Biochemist: The target is a response regulator from Myxococcota: MRILVVEDQDSIRKMIEALVQARGYSVTAVANGAKAIDVATTDPPKLVLLDLMLPGQYDGFEVCRRLRADPTTRSIPVIIISALDDPDSRAKATDAGANAYYTKPFSPIALLKEIERQVGAG

The starting nanobody, numbered sequentially along the chain, is: QVQLQESGGGLVQPGGSLRLSCAASGSTSSIMRMGWYRQAPGKQREQVATIGGFGSTGYADSVKGRFTISRDNAKNTVYLQMNSLKPEDTAVYYCNAASYTSSYKGEESWGQGTQVTVSS

Co-folded model of the target and the binder:
């Protein structure tokens, strides 16, 4: 079961990757939104962990909107992990189609439980 | 709207090669990904190969190492180079494109299909 991690900061990206791998998931980790869209639409993951603050043309809101637009990725759960905690950012993420929102710093246990809930039998 | 036209199908012996082409026309600037699917008689349509706008590719396990997808963005055309063809590759091959015309609108377009037959 493969998870896509989208995070531009190397140390945070590696920490999330290690956390998720320790629970037995396969991980693809990318550092920008353009690569995230490209990888997700050509090799769809079971879940996406997505930072909102990404460099370049495709911030996390745009990544989420693009994933919802493509039938092959439209139903993939998206969990936001972001330093942004204001109500406007949370509303914007919901409007873009995110399934859950976690602020940094986040609880590893809570994040892993959310991942299991999103990919589990329900 | 995006229109897709496949070409390059035909009859080939086992071990042979074919190159499929898919030309896109219409609203082509909105295309996010293109790819090839196939459907054999009595089977469900399955993904064969996909290519993204930034060069990422995806392949079905059954074709890895034998098939190569490529894209000419200037011509809005994708190609499927099929080598070492086997009888089980016999199918109608369909070109597919996913387009993004606004933040909340996405569409899939399909070609009419091209027959590939691998037989002695």
């Amino acid at each position: 079961m493969r998870i896509l991690v989208v995070e531009d900061q190397d140390s945070i990206r590696k920490m999330i990757e290690a956390l998720v791998q320790a629970r037995g998931y396969s991980v693809t980790a990318v550092a920008n939104g353009a690569k995230a869209i490209d990888v997700a639409t050509t090799d769809p993951p079971k879940l996406v962990l997505l930072d909102l603050m990404l460099p370049g043309q495709y911030d996390g809101f745009e990544v989420c909107r693009r994933l919802r637009a493509d039938p092959t990725t439209r139903s993939i759960p998206v969990i936001i992990i972001s330093a942004l905690d204001d109500p406007d950012s949370r509303a914007k993420a919901t409007d873009a189609g995110a399934n859950a929102y976690y602020t940094k710093p986040f609880s590893p246990i809570a994040l892993l439980k959310e991942i299991e809930r999103q990919v589990g039998a329900g | 709207q995006v229109q897709l036209q496949e070409s390059g199908g035909g009859l080939v012996q086992p071990g042979g090669s074919l190159r499929l082409s898919c030309a896109a026309s219409g609203s082509t600037s909105s295309i996010m990904r293109m790819g090839w699917y196939r459907q054999a008689p009595g089977k469900q349509r399955e993904q064969v190969a996909t290519i993204g706008g930034f060069g990422s590719t995806g392949y079905a396990d059954s074709v890895k190492g034998r098939f190569t997808i490529s894209r000419d963005n200037a011509k809005n055309t994708v190609y499927l180079q099929m080598n070492s063809l086997k009888p089980e590759d016999t199918a109608v091959y369909y070109c597919n494109a996913a387009s993004y015309t606004s933040s909340y609108k996405g569409e899939e377009s399909w070609g009419q299909g091209t027959q590939v037959t691998v037989s002695s």

Structural biologist: Nothing here has been assayed; every structure and effect on binding is a model's prediction.

Biochemist: In the binder's CDR2, G53 and G55 hydrogen-bond through their backbones to target D38, and G58 grazes target T42. What does G53L/G55T/G58S do to affinity?

Structural biologist: It lowers predicted affinity, and the variant has no reliable placement. The loop may need glycine's flexibility, but no single replacement can be blamed.

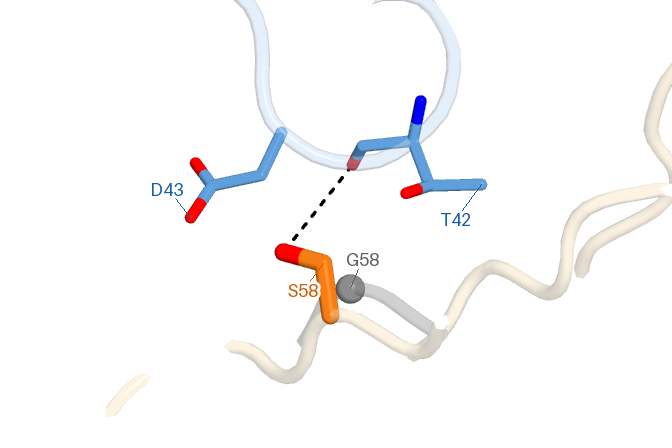
G58S near target T42 and D43, with the old side chain gray, the new one orange and target residues blue. Dashes in these pictures mark polar contacts in a single prediction; some don't hold up in repeat predictions, and the text doesn't count them.

Biochemist: Binder T50 touches target T42 and hydrogen-bonds to its backbone. In CDR3, A98 skims target D70, and Y100 rests against target R66 and A69. Is binding gained or reduced with T50D/A98K/Y100Q?

Structural biologist: Reduced, the model says, with no trustworthy pose. Burying new charges or losing the aromatic ring could each be costly.

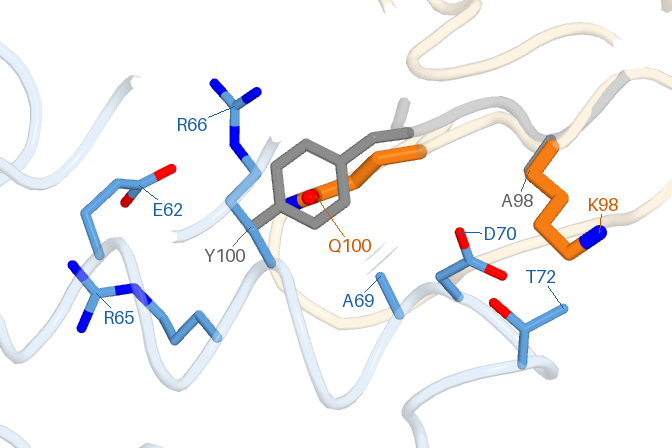
Y100Q and A98K overlaid on the template's pose, near target R66, A69 and D70.

Biochemist: Binder F54 lies against target A34, D38 and Y58, its backbone bonded to D38. How does F54W affect the bound state?

Structural biologist: Its predicted stability is about unaltered. Tryptophan keeps those contacts and also reaches target I37, so the larger ring seems to fit without benefit. F54 stays.

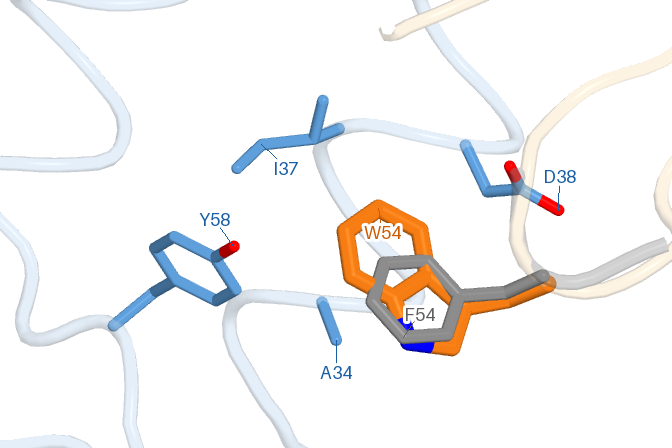
F54W among target A34, I37, D38 and Y58.

Biochemist: Binder S56 hydrogen-bonds to target K35 and D38 and touches V39. Predict target engagement for F54D/S56A/Y100F, which also alters both rings discussed.

Structural biologist: Probably weaker, and the pose is uncertain. Aspartate beside target D38 may be repelled, while the other replacements each remove a hydroxyl.

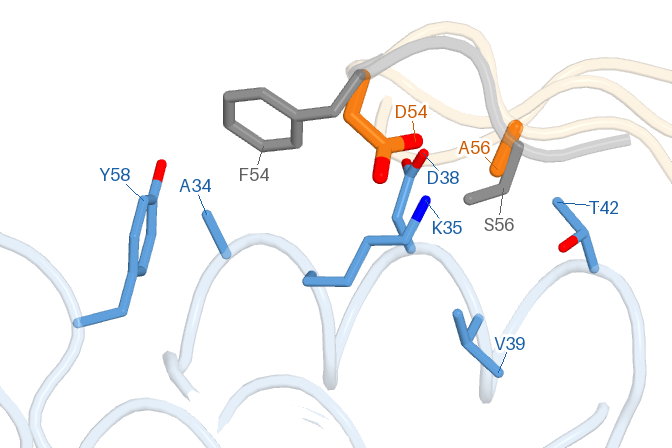
F54D and S56A overlaid on the template's pose, near target K35, D38 and Y58.

Biochemist: Binder G52 brushes target D38 and T42, G58 brushes T42, and Y104 in CDR3 leans on target R65. Rate G52K/G58T/Y104D.

Structural biologist: Harmful, most likely, with no dependable pose. Aspartate might seem to suit R65, but lysine at 52 could crowd the interface and mask any benefit.

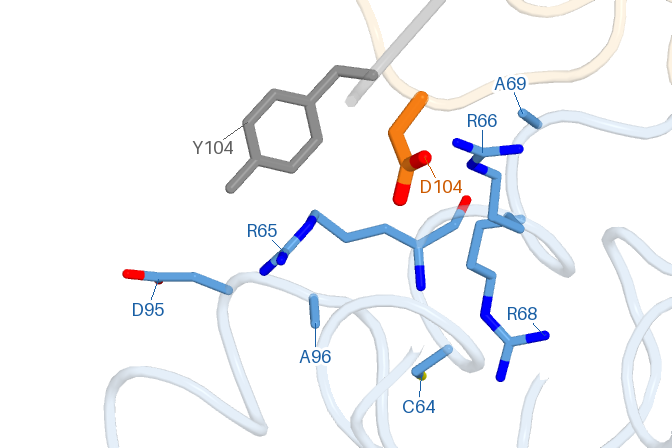
Y104D overlaid on the template's pose, near target R65 and R68.

Biochemist: Binder S103 has no steady contact, while A98 skims target D70 and Y104 meets R65. Is A98L/S103A/Y104R tolerated without loss of affinity?

Structural biologist: Yes, predicted affinity even improves greatly, and this becomes the template. L98 settles against D70, A103 has no stable partner, and R104 lies along R65 despite their like charges. Better packing may explain it, though this variant cannot apportion credit.

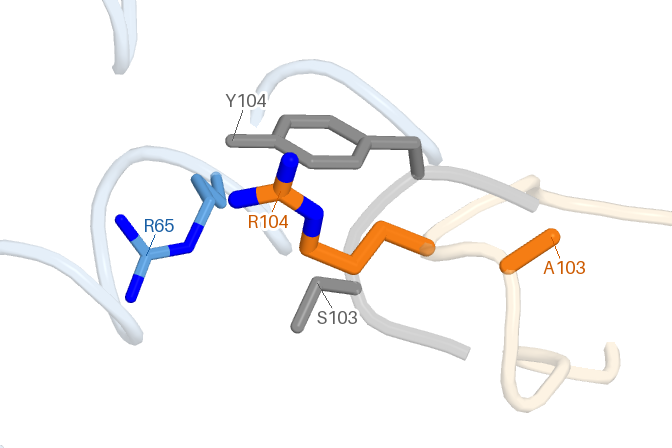
Y104R and S103A near target R65, with the old binder overlaid on the new pose.

Biochemist: Binder T50 touches target T42, F54 covers A34, D38 and Y58, and S56 bonds to K35 and D38. What does T50L/F54R/S56N do to affinity?

Structural biologist: It sharply lowers predicted affinity, leaving no credible pose. Arginine may suit the ring's partly nonpolar site poorly, or the other enlarged side chains may not fit.

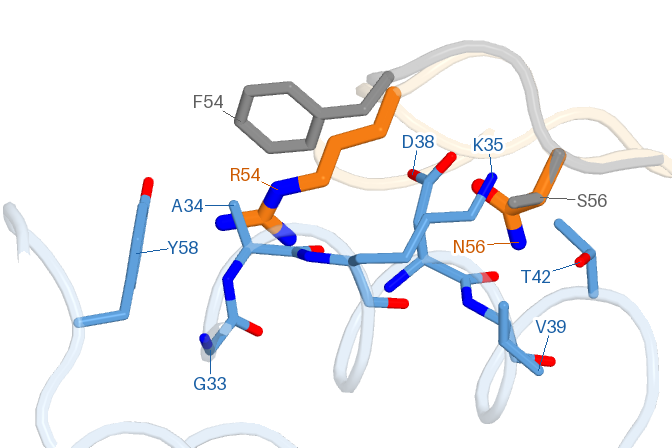
F54R and S56N overlaid on the template's pose, near target A34, K35, D38 and Y58.

Biochemist: T101, in the binder's CDR3, has no lasting target contact. Is binding gained or reduced with T101I?

Structural biologist: Gained, by prediction, so it joins the template. I101 makes no steady contact either. However, binder R33 now rests against target D70, L98 reaches P71, and R104's charge sits near R68 instead of R65. The effect is presumably indirect, through loop shape.

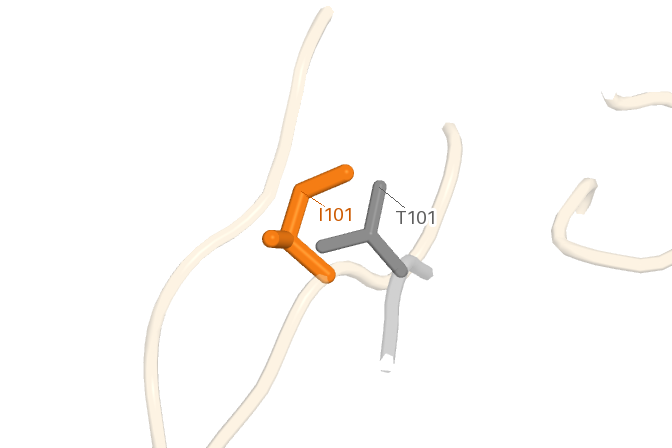
T101I, with no target residue close enough to be drawn.

Biochemist: Binder L98 now contacts target D70 and P71, and A103 grazes R65. R104 lies against target R65, R68, A96 and G97 and hydrogen-bonds to the D95 backbone. How does L98V/A103S/R104Y affect the bound state?

Structural biologist: It is destabilised in the model. V98 keeps leucine's partners and S103 meets R65, but Y104 retains only R68 and G97, and binder E108 leaves target P71. Losing the D95 bond may contribute.

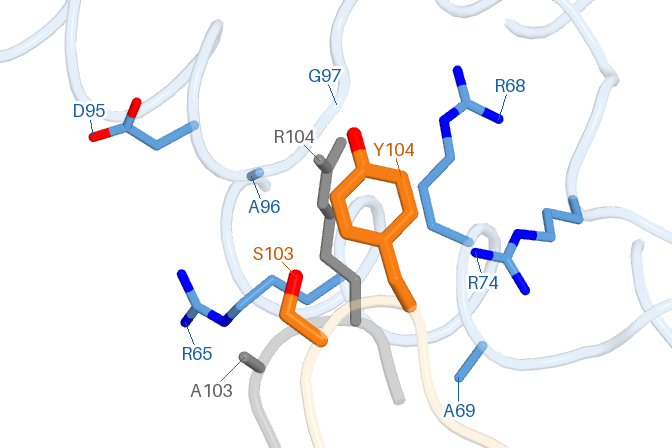
R104Y and A103S near target R65, R68, D95 and G97.

Biochemist: Binder F54 still sits against target A34, D38 and Y58. Predict engagement for F54W on this template.

Structural biologist: Probably no real change. Tryptophan keeps the same partners and the backbone bond to D38, suggesting either ring suffices. F54 is kept.

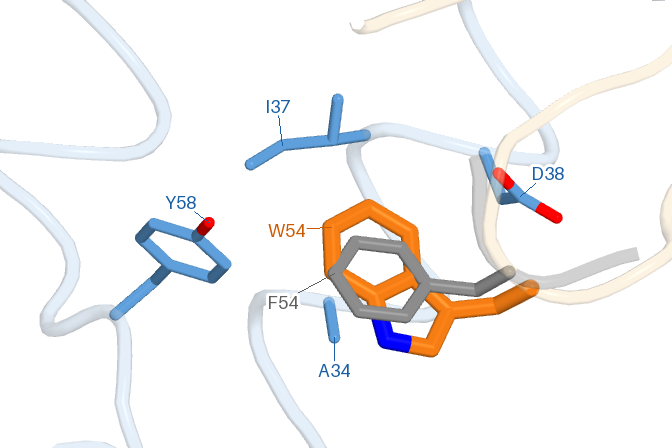
F54W beside target A34, I37, D38 and Y58.

Biochemist: Rate R104L, replacing the binder arginine that spans target R65, R68 and D95 through G97.

Structural biologist: Very harmful, most likely. Leucine touches only R68. It removes the charge repulsion, but is shorter and its side chain cannot hydrogen-bond to D95, which apparently matters more.

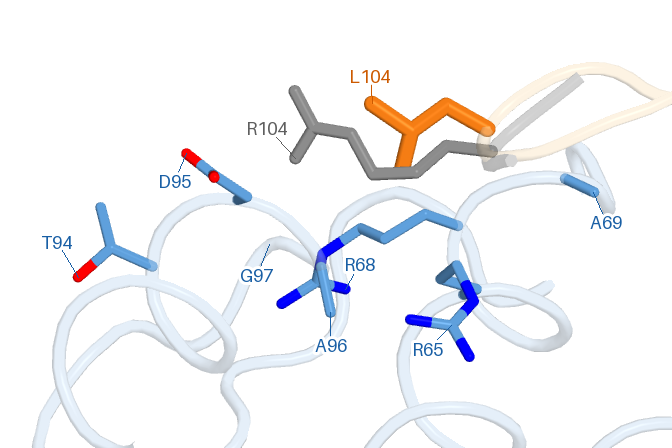
R104L near target R65, R68, D95, A96 and G97.

Biochemist: Binder G55 and S56 bond to target D38, S56 also to K35, and R104 to the D95 backbone. Is G55R/S56N/R104K tolerated?

Structural biologist: No, predicted affinity falls. Backbone bonds to D38 survive, but N56 exchanges serine's other hydrogen bonds for one to target T42. K104 keeps the D95 bond while losing target G97. Either site could be responsible.

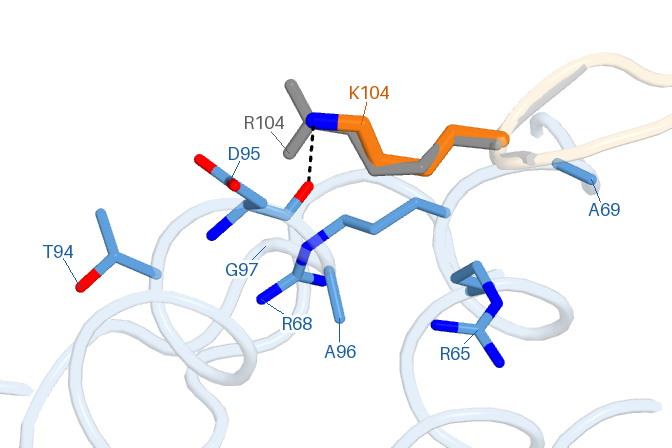
R104K near target R65, R68, D95, A96 and G97.

Biochemist: R33, in the binder's CDR1, forms a salt bridge with target D70; G55 bonds to D38, and A103 grazes R65. What does R33F/G55T/A103F do to affinity?

Structural biologist: Predicted affinity drops steeply, and no pose is convincing. Phenylalanine cannot form that salt bridge, a plausible cause, though the added bulk elsewhere could also hurt.

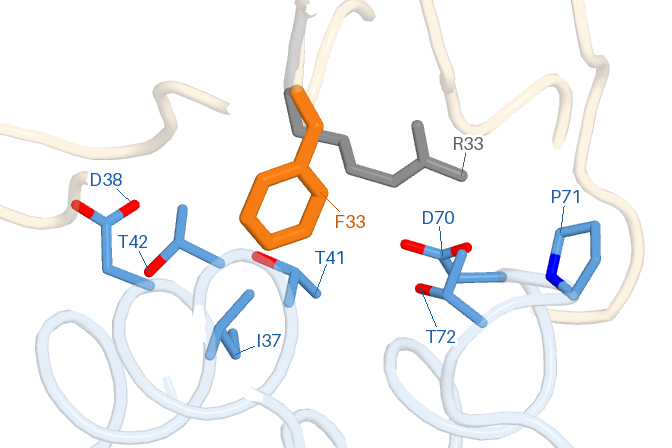
R33F overlaid on the template's pose, near target T41, D70 and T72.

Biochemist: E108, in the binder's CDR3, rests against target P71. Is binding gained or reduced with E108P?

Structural biologist: Greatly reduced, in the prediction. Proline has no steady contact, and R104 loses target G97, although binder A103 meets target R65 and G106 forms a backbone bond with A69. Proline's rigid backbone may reshape the loop.

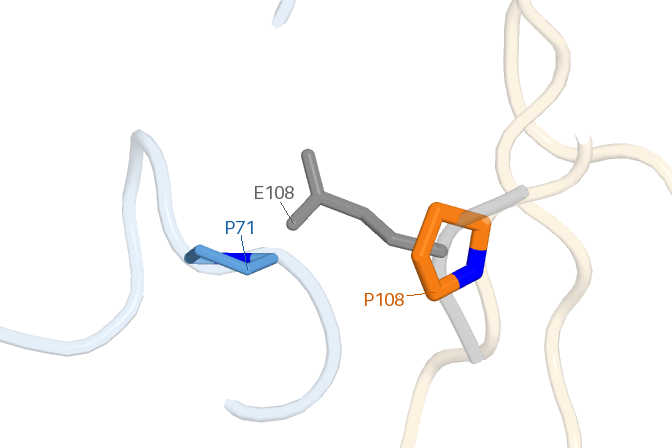
E108P beside target P71.

Biochemist: How does R104Y alone affect the bound state, given arginine's reach from target R65 to D95 and G97?

Structural biologist: The modelled complex is strongly destabilised. Tyrosine keeps only R65. Binder R33 and T50 gain hydrogen bonds, but M32 loses target R66 and F54 loses Y58. This supports a role for arginine in the earlier gain. The loss was milder alongside L98V/A103S, so context seems to matter.

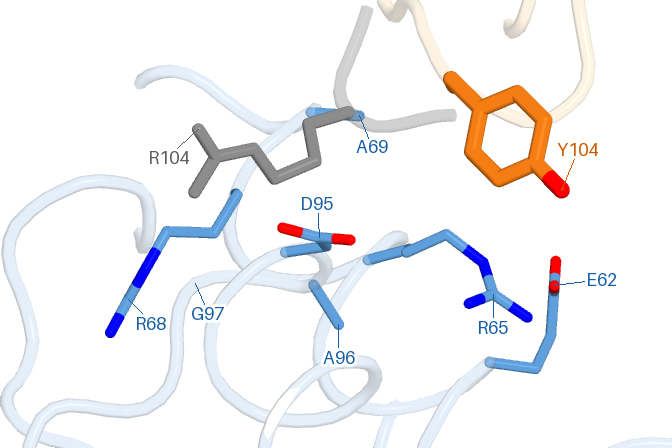
R104Y near target R65, R68, D95, A96 and G97.

Biochemist: Binder G52 makes only glancing contact with target D38 and T42. Predict engagement for G52N.

Structural biologist: Probably much weaker. Asparagine hydrogen-bonds to both, yet binder T50 loses T42, M32 loses R66, and R33 loses its packing against D70. A side chain here seems to push its neighbours out of position.

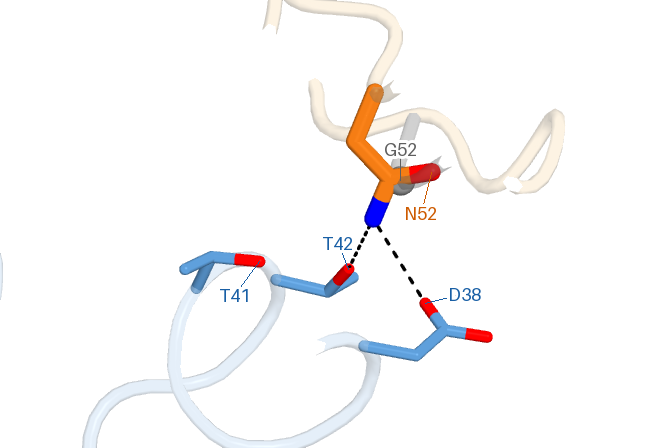
G52N among target D38, T41 and T42.

Biochemist: Binder G55 and S56 hold target D38, S56 also bonds to K35, and L98 covers D70 and P71. Rate G55S/S56E/L98N.

Structural biologist: Most likely very harmful, and the placement is unreliable. Glutamate could be repelled by D38, and asparagine gives up leucine's nonpolar surface, but their effects cannot be separated.

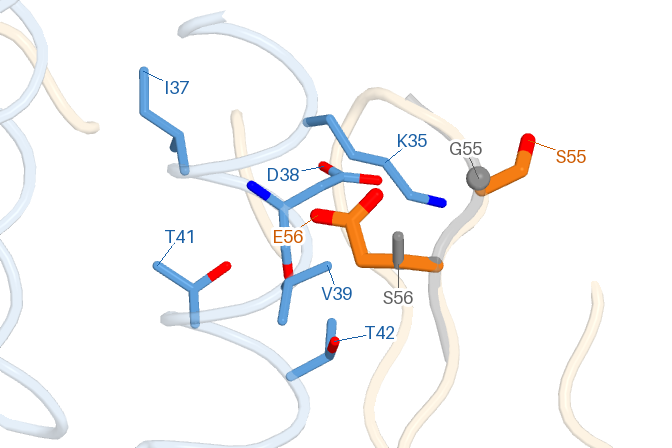
S56E and G55S overlaid on the template's pose, near target K35, D38 and V39.

Biochemist: Binder Y100 lies against target R66 and A69. Is Y100W tolerated?

Structural biologist: No, much predicted affinity is lost. Tryptophan keeps R66 and reaches target I37 but leaves A69. Binder R33 shifts toward target T41 and T72, while M32 loses R66 and F54 loses Y58. The larger ring may force the binder to sit differently.

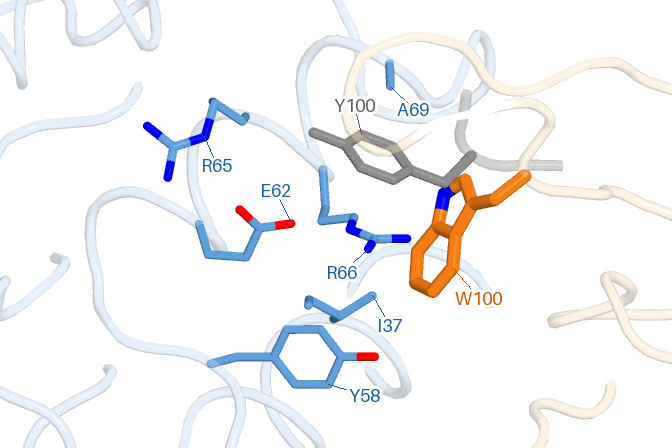
Y100W near target I37, R66 and A69.

Biochemist: Which design comes out best?

Structural biologist: The template carrying A98L/T101I/S103A/Y104R, with a confidently modelled interface and far better predicted binding than the start: QVQLQESGGGLVQPGGSLRLSCAASGSTSSIMRMGWYRQAPGKQREQVATIGGFGSTGYADSVKGRFTISRDNAKNTVYLQMNSLKPEDTAVYYCNALSYISARKGEESWGQGTQVTVSS

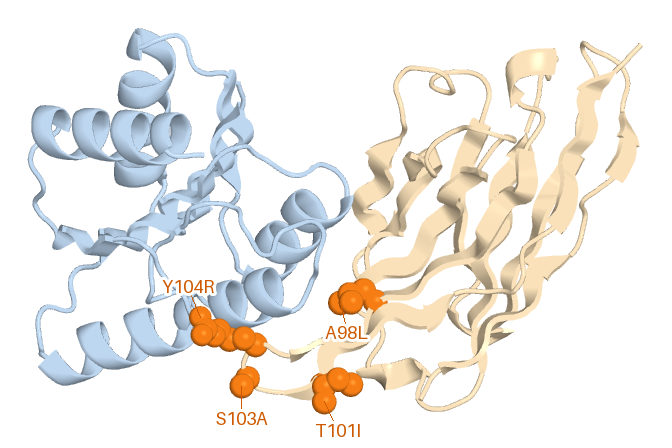
The whole final complex, target pale blue and binder pale orange, with side chains that differ from the start as orange spheres.

Biochemist: What does this target want from a binder?

Structural biologist: The predictions favor a compact CDR2 around target D38, with backbone bonds from G53 through S56, serine also reaching K35, and T50 against T42. Position 54 accepts phenylalanine or tryptophan, while 52 seems to need glycine. In CDR1, R33 pairs with target D70 and M32 meets R66.

In CDR3, they favor arginine at 104, long enough to span target R65 to G97 and bond to the D95 backbone, plus tyrosine at 100 and isoleucine at 101. L98 and E108 cover target P71. The case for G53, G55, S56, T50, R33 and L98 rests only on contacts and combined replacements.

The predictions argue against leucine or tyrosine at 104, tryptophan at 100, proline at 108, and asparagine at 52, where new hydrogen bonds come at the expense of existing packing.